# Designing a nanobody against a nucleotidyl transferase domain protein

The target is a polymerase nucleotidyl transferase domain-containing protein from the Terrabacteria group.

Target sequence: MLAVAEIADGVKEVAADYPVERIELFGSYAQNRATDNSDVDLLVEFTSLAVSLLTLSSLRRNLENRLGVSVDLVHLPLPEGSFLDVGETVMLYER

Starting nanobody, numbered sequentially along the chain: EVQLVESGGGLVQAGGSLRLSCVASGIESLGPLLAWYRQPPGNERDWVATILKEETKYADSVKGRFTVSRDNAKNTLYLQMNSLEPEDTATYYCWDSQFNIWGQGTLVTVSS

Backbone model:
Amino acid sequence: MLAVAEIADGVKEVAADYPVERIELFGSYAQNRATDNSDVDLLVEFTSLAVSLLTLSSLRRNLENRLGVSVDLVHLPLPEGSFLDVGETVMLYER
Amino acid sequence: EVQLVESGGGLVQAGGSLRLSCVASGIESLGPLLAWYRQPPGNERDWVATILKEETKYADSVKGRFTVSRDNAKNTLYLQMNSLEPEDTATYYCWDSQFNIWGQGTLVTVSS
Repeated sequence: MLAVAEIADGVKEVAADYPVERIELFGSYAQNRATDNSDVDLLVEFTSLAVSLLTLSSLRRNLENRLGVSVDLVHLPLPEGSFLDVGETVMLYER
Repeated sequence: EVQLVESGGGLVQAGGSLRLSCVASGIESLGPLLAWYRQPPGNERDWVATILKEETKYADSVKGRFTVSRDNAKNTLYLQMNSLEPEDTATYYCWDSQFNIWGQGTLVTVSS
């Protein structure tokens, strides 16, 4: 189980190589209720709406490799009209 | 190539039920946040339902009648539609947040 500071360090290292505007942590890690089986849940906003599937897959895989745990990405912004309440978030990276 | 393919649409009488499926291929797993949208003929695409891991949310117009669910082992998202009304007539689309991709849609027609 990772500390939030460890997640932040890994995210900052990886995100620097991608067209990322910001990354926020949500879910069990952000709510301080993570277990050894918990995924790292991230909201990701890119600098452009036109990000390739290869870039998205590469980011997720590199985050998983750097952190050593499964990573779930939610790509922002959401489609119009969506309702999403992830609760509290922790800003990990902002360019 | 990553694809989402919706199926299960068709013609049904008002009061009937349909179950839509959205199957992913070319990826190891669906993302944590998935949604159904619909586009009525001649209208804009409207949000229907969202599932974030196990938590679900619904548009007011479908709440109590539609149920979204997922089967991660099969990389499949479902929409169970009950008590269908003519106003539910639309092309239904699934969406995956991880890849920000849409399916091609499946047409649902509800006759009175």

All structures and effects on binding described here are computed predictions, not measurements.

## Candidate 1: L33R and T50V

What happens to binding when the binder carries L33R in CDR1 and T50V in CDR2?

Prediction: Binding probably stays level, so the starting design remains the template, the best design so far.

Binder L33 rests against target V74 and L84. Arginine gives up V74, keeps L84, reaches F26 and forms a salt bridge with D41. Binder V50 lies against target F83, which threonine only grazes. These gains may be offset by lost packing elsewhere and by binder E44 approaching the like-charged target E80.

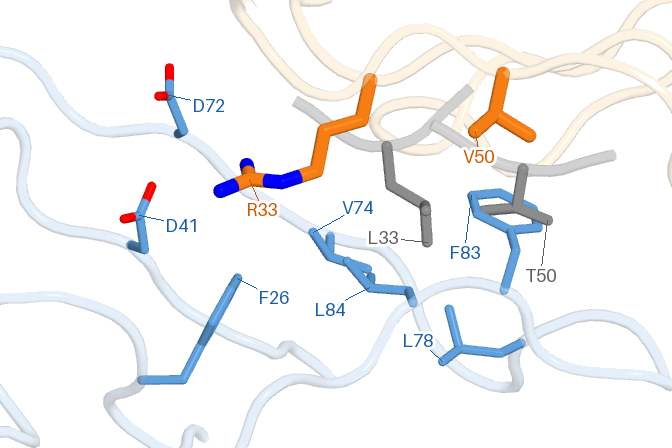
L33R and T50V near target F26, D41, F83 and L84, with old side chains gray, new ones orange and target residues blue. Only one of the repeated predictions is pictured each time, with dashes for its possible hydrogen bonds; the description keeps to bonds found in a majority of the models.

## Candidate 2: L33Y

How does predicted affinity change with L33Y?

Prediction: It holds steady, and the template is unchanged.

Tyrosine keeps leucine's contacts with target V74 and L84, adds L78 and hydrogen bonds to the F83 backbone. Meanwhile, binder Q98 trades its hydrogen bond with target R60 for one with the L73 backbone. The ring seems to fit this hydrophobic patch, though its extra contacts bring no clear benefit here.

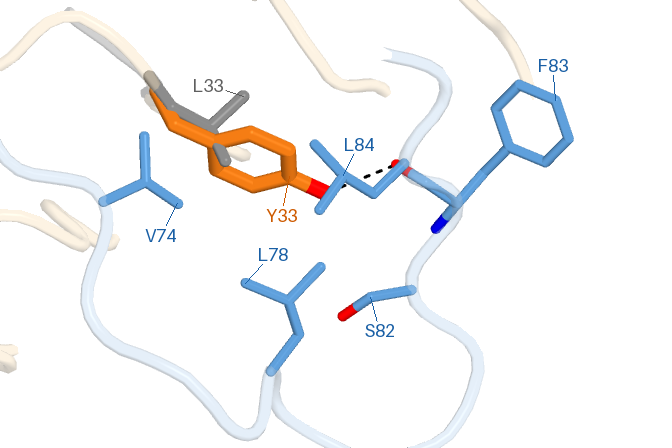
L33Y beside target V74, L78, F83 and L84.

## Candidate 3: S97F

With S97F in CDR3, would the complex be more or less stable?

Prediction: Much less stable, and the replacement is dropped.

Binder S97 sits against target V74 and makes a backbone-to-backbone hydrogen bond with H75, on a strand. With phenylalanine, no reliable binding arrangement emerges, so there are no new contacts to interpret. Backbone pairing requires a close approach, which a bulky ring plausibly prevents.

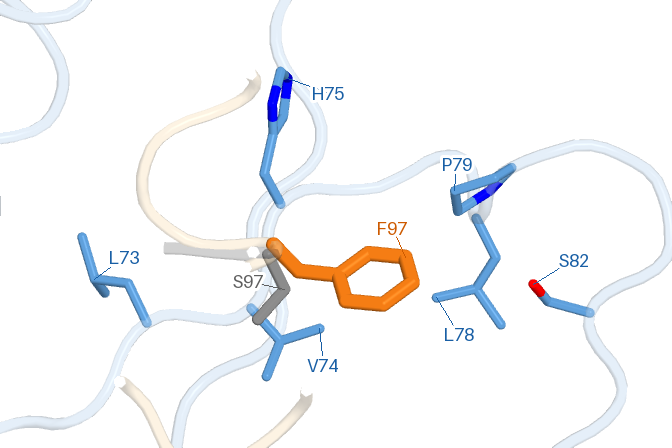
S97F with target L73, V74, H75 and L78.

## Candidate 4: Q98A

Does Q98A in CDR3 reduce binding?

Prediction: No, it is expected to increase it. This candidate becomes the template.

Binder Q98 hydrogen bonds to target R60. Alanine loses that bond, but its backbone bonds to target H75, and binder N100 gains a bond to the H75 backbone. Binder P32 and T50 also meet target V74 and L84, respectively, while binder L52 leaves F26. A shorter side chain may let CDR3 settle against the strand.

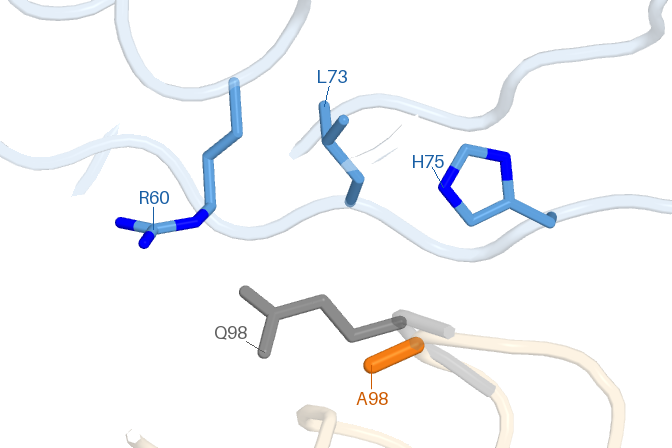
Q98A near target R60, L73 and H75.

## Candidate 5: W95Y

Should we worry that W95Y in CDR3 might wreck binding?

Prediction: Binding is predicted to worsen, so the Q98A template stays.

Both rings lie against target P79, as aromatic side chains often do with proline. With tyrosine, binder P32 and S97 lose target V74 and binder T50 loses L84, although binder L52 regains F26. The smaller ring may seat the binder differently in this background, but the P79 contact itself does not explain the decline.

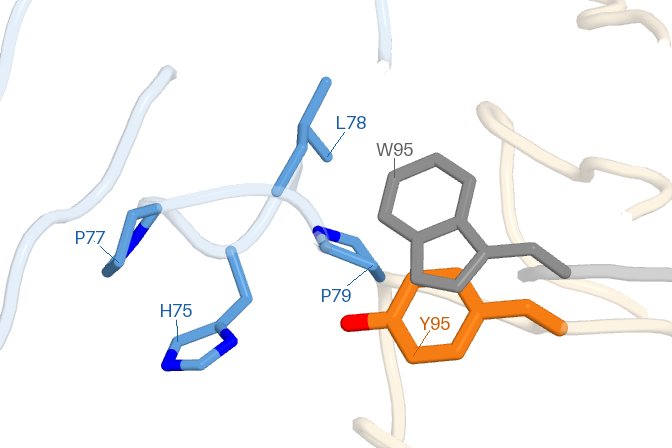
W95Y beside target P77, L78 and P79.

## Candidate 6: L33Y

Would adding L33Y to the Q98A template make it bind less well?

Prediction: Yes, less well in the model. The replacement is not kept.

Tyrosine again adds target L78 and the F83 backbone bond to leucine's V74 and L84 contacts. However, several gains that came with Q98A disappear, including the bond from binder N100 to the target H75 backbone. The two replacements may favor slightly different seatings in this sequence.

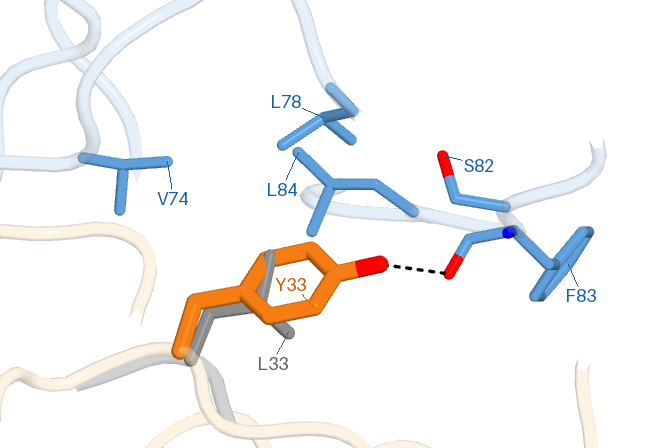
L33Y among target V74, L78, F83 and L84.

## Candidate 7: W95Y and N100V

What happens to binding with W95Y and N100V together in CDR3?

Prediction: Binding probably improves. Both join Q98A in the template.

Binder Y95 keeps tryptophan's contact with target P79. Binder N100 hydrogen bonds to the backbone of target H75 and P77, whereas valine packs against H75 and the helix residue L56, which binder F99 releases. Since W95Y alone is unfavorable on the same template, N100V makes the difference alongside Y95, probably by supplying compact hydrophobic packing. Its effect alongside W95 is untested.

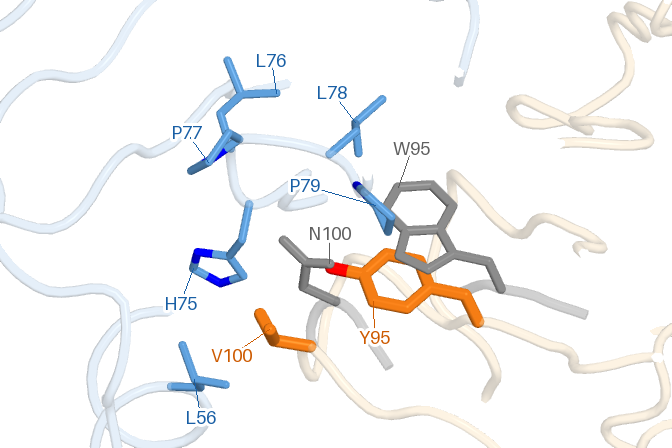
N100V and W95Y with target L56, H75, P77 and P79.

## Candidate 8: L52A and A98M

How does predicted affinity respond to L52A in CDR2 with A98M?

Prediction: It falls sharply, and neither replacement is kept.

Binder L52 touches target F26, while alanine finds no lasting partner. Binder A98 only skims the target, whereas methionine reaches R60 and L73 and bonds through its backbone to H75. Binder E54 also gains a salt bridge with target R33. Lost hydrophobic cover at 52 or added bulk at 98 could be responsible, and this pair cannot separate them.

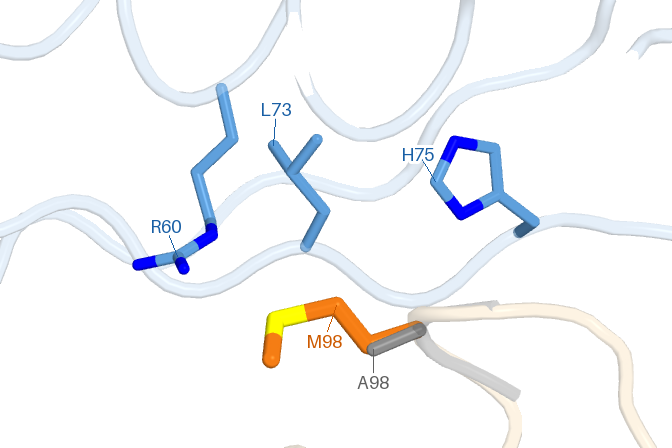
A98M near target R60, L73 and H75.

## Candidate 9: V100W

Would V100W leave the complex more or less stable?

Prediction: Far less stable. The template keeps V100.

Valine fits against target L56 and H75. Tryptophan keeps H75 but leaves L56 for F46, L49 and V51, and binder S97 loses its backbone bond with H75. The large ring probably pushes CDR3 out of position, at a cost its new hydrophobic contacts cannot repay.

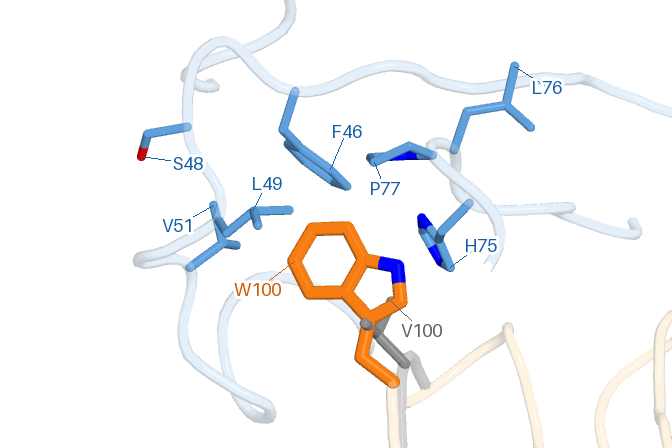
V100W with target F46, L49, V51 and H75.

## Candidate 10: Y95V and F99V

Do Y95V and F99V in CDR3 reduce binding?

Prediction: Yes, a large reduction is expected. Both are discarded.

Binder V95 scarcely reaches target P79, which tyrosine covers, while binder V99 keeps phenylalanine's contact with target L53. The backbone bond between binder S97 and target H75 disappears, and new salt bridges from binder E28 to target R60 and R61 do not compensate. Removing two rings may leave CDR3 poorly supported, though neither replacement can be blamed individually.

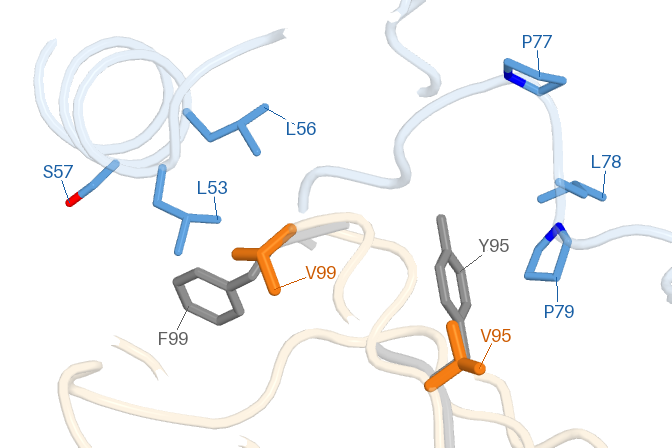
F99V and Y95V near target L53, L56 and P79.

## Candidate 11: K57I

Is K57I in CDR2 a threat to binding?

Prediction: No, it seems to leave binding alone. The template retains K57.

Binder K57 lies against target F83, presumably through its long hydrocarbon stem. The shorter isoleucine hardly reaches that ring, while binder L33 picks up target L84. Neither the lysine's charge nor its packing appears essential.

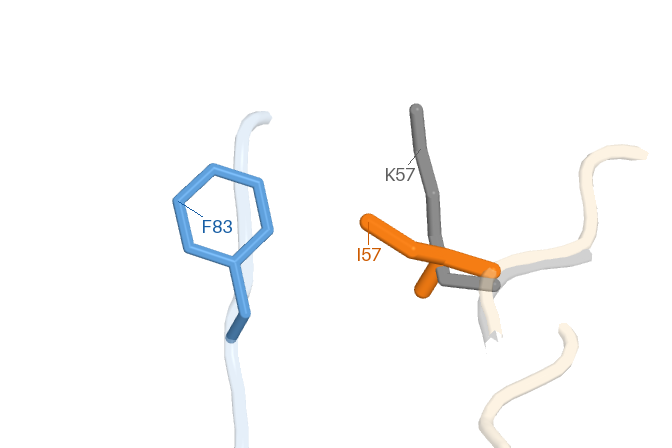
K57I beside target F83.

## Candidate 12: A98R

Would the A98R variant bind less well than the template?

Prediction: Yes, weaker binding is expected, so A98 stays.

Alanine only brushes target L56, L73 and H75. Arginine extends to target R60, bringing two positive charges together, and repulsion probably contributes. Glutamine and methionine also reach R60 in designs that fare worse than their alanine counterparts, so length may matter too.

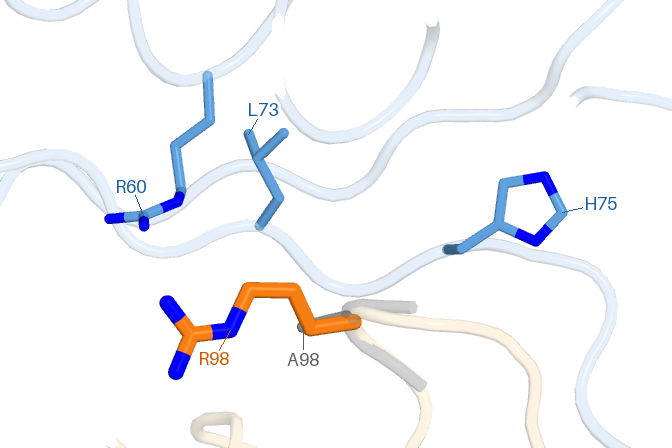
A98R near target R60, L73 and H75.

## Candidate 13: T50N and I101P

What happens to binding with T50N in CDR2 and I101P in CDR3?

Prediction: Binding probably deteriorates, and the template stands.

Binder N50 turns threonine's marginal contact with target F83 into a hydrogen bond to its backbone. Binder I101 grazes target L53, while proline has no consistent contact. Backbone bonds are lost at target H75 and P79, from binder S97 and Y37, respectively. Proline's restricted backbone could distort CDR3, but its effect is not isolated.

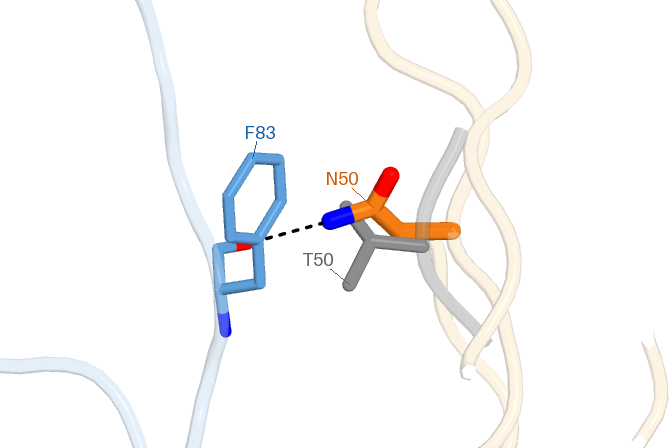
T50N beside target F83.

## Candidate 14: L52P and F99Y

How does predicted affinity change with L52P and F99Y?

Prediction: It drops steeply, and neither is carried forward.

Proline at binder position 52 loses leucine's contact with target F26. Binder F99 rests on target L53, whereas tyrosine only skims L53 and L56. Proline may reshape CDR2, and the added hydroxyl may suit these helix leucines poorly. Either could contribute.

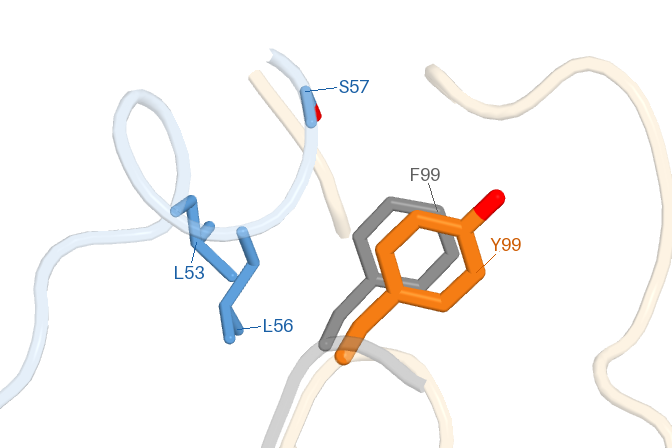
F99Y near target L53, L56 and S57.

## Candidate 15: L33Y

If L33Y goes into the template carrying Y95, A98 and V100, is the complex more or less stable?

Prediction: More stable. L33Y joins the template.

Here binder L33 touches target V74 and L78. Tyrosine keeps both, adds packing against F83 and L84, and bonds to the F83 backbone. Binder Y37 and W47 lose contacts with target P79 and G81, respectively. Tyrosine's packing against F83 is absent in the earlier neutral and unfavorable L33Y candidates, suggesting that the altered CDR3 lets the ring fill this patch more fully.

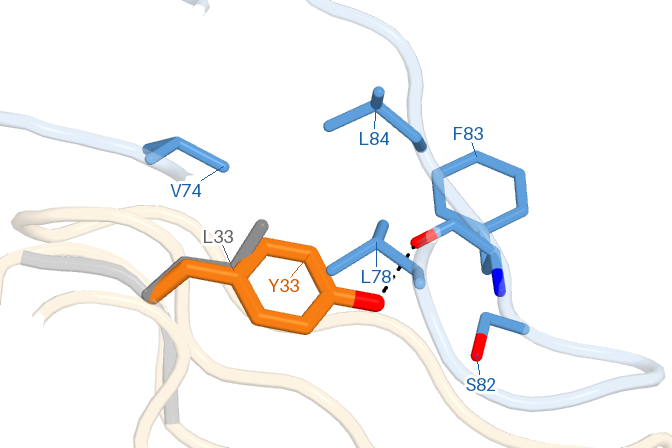
L33Y against target V74, L78, F83 and L84.

## Candidate 16: P32L and K57S

Do P32L in CDR1 and K57S reduce binding?

Prediction: No, binding is expected to hold. The template is unchanged.

Binder P32 contacts target D72 and L73. Leucine keeps D72 and trades L73 for F26, D41 and V74, while binder K53 loses its salt bridge with D72. The extra packing may balance that loss. Binder S57 touches target F83, as lysine does.

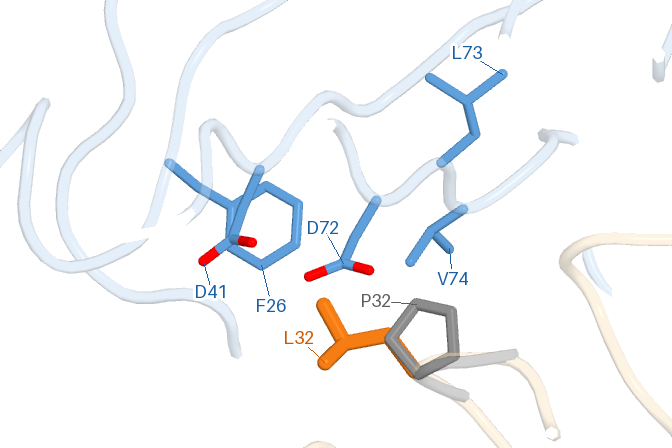
P32L with target F26, D41, D72 and V74.

## Candidate 17: L52N and F99Y

Should we be concerned about L52N together with F99Y?

Prediction: Yes, binding is predicted to worsen greatly. Both are rejected.

Binder N52 gives up leucine's contact with target F26 and only grazes L84. Binder Y99 keeps phenylalanine's contact with target L53, but binder Y33 loses its packing against F83. Both replacements add polarity beside hydrophobic surfaces, a plausible cost that cannot be assigned to either alone.

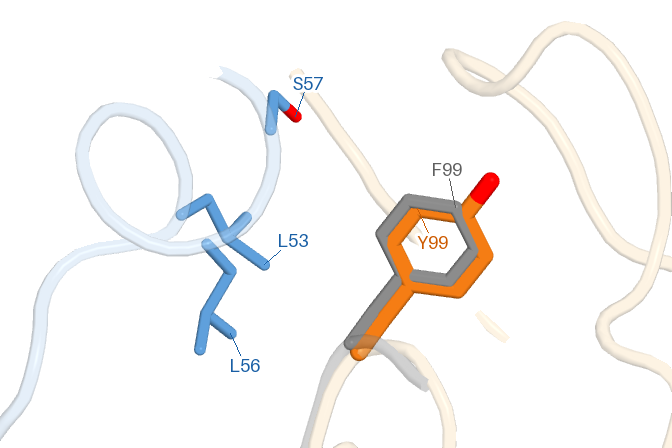
F99Y beside target L53, L56 and S57.

## The resulting design

The best design is candidate 15, carrying L33Y, W95Y, Q98A and N100V. It has a confidently modelled interface and is predicted to bind far better than the starting nanobody.

Final sequence: EVQLVESGGGLVQAGGSLRLSCVASGIESLGPYLAWYRQPPGNERDWVATILKEETKYADSVKGRFTVSRDNAKNTLYLQMNSLEPEDTATYYCYDSAFVIWGQGTLVTVSS

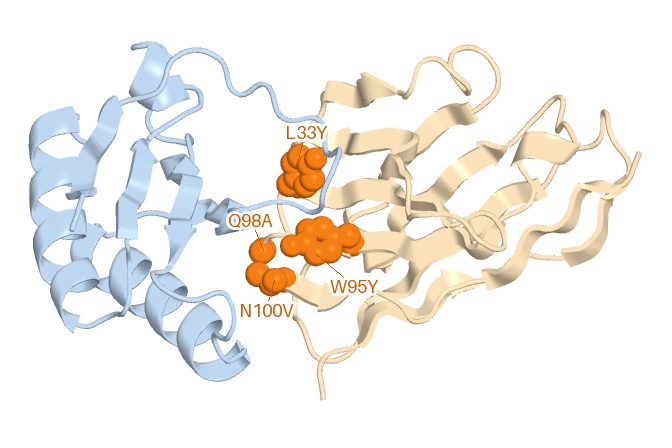
The whole final complex, with the target pale blue, the binder pale orange and side chains that differ from the start as orange spheres.

## What this target wants from a binder

The predictions favor a CDR3 that pairs closely with the target's strand at H75. That suggests small side chains at binder 97 and 98, serine and alanine here, and a compact hydrophobic valine at 100 against target L56 and H75.

They also favor aromatic cover for the target loop from L78 to L84. Binder Y95 and the framework's Y37 and W102 meet target P79, while binder W47 meets S82 and F83. Tyrosine at binder 33 adds packing and a backbone hydrogen bond, but helps only in the background containing Y95, A98 and V100.

Binder L52 and F99 supply hydrophobic contacts with target F26 and L53, respectively. Every candidate altering either fares far worse, although always with two replacements at once. Binder K53 complements target D41 and D72 but is never varied, and position 57 appears tolerant.

The predictions argue against bulky rings at binder 97 or 100, positive charge at 98 near target R60, and new contacts that come at the expense of the backbone bond between binder S97 and target H75.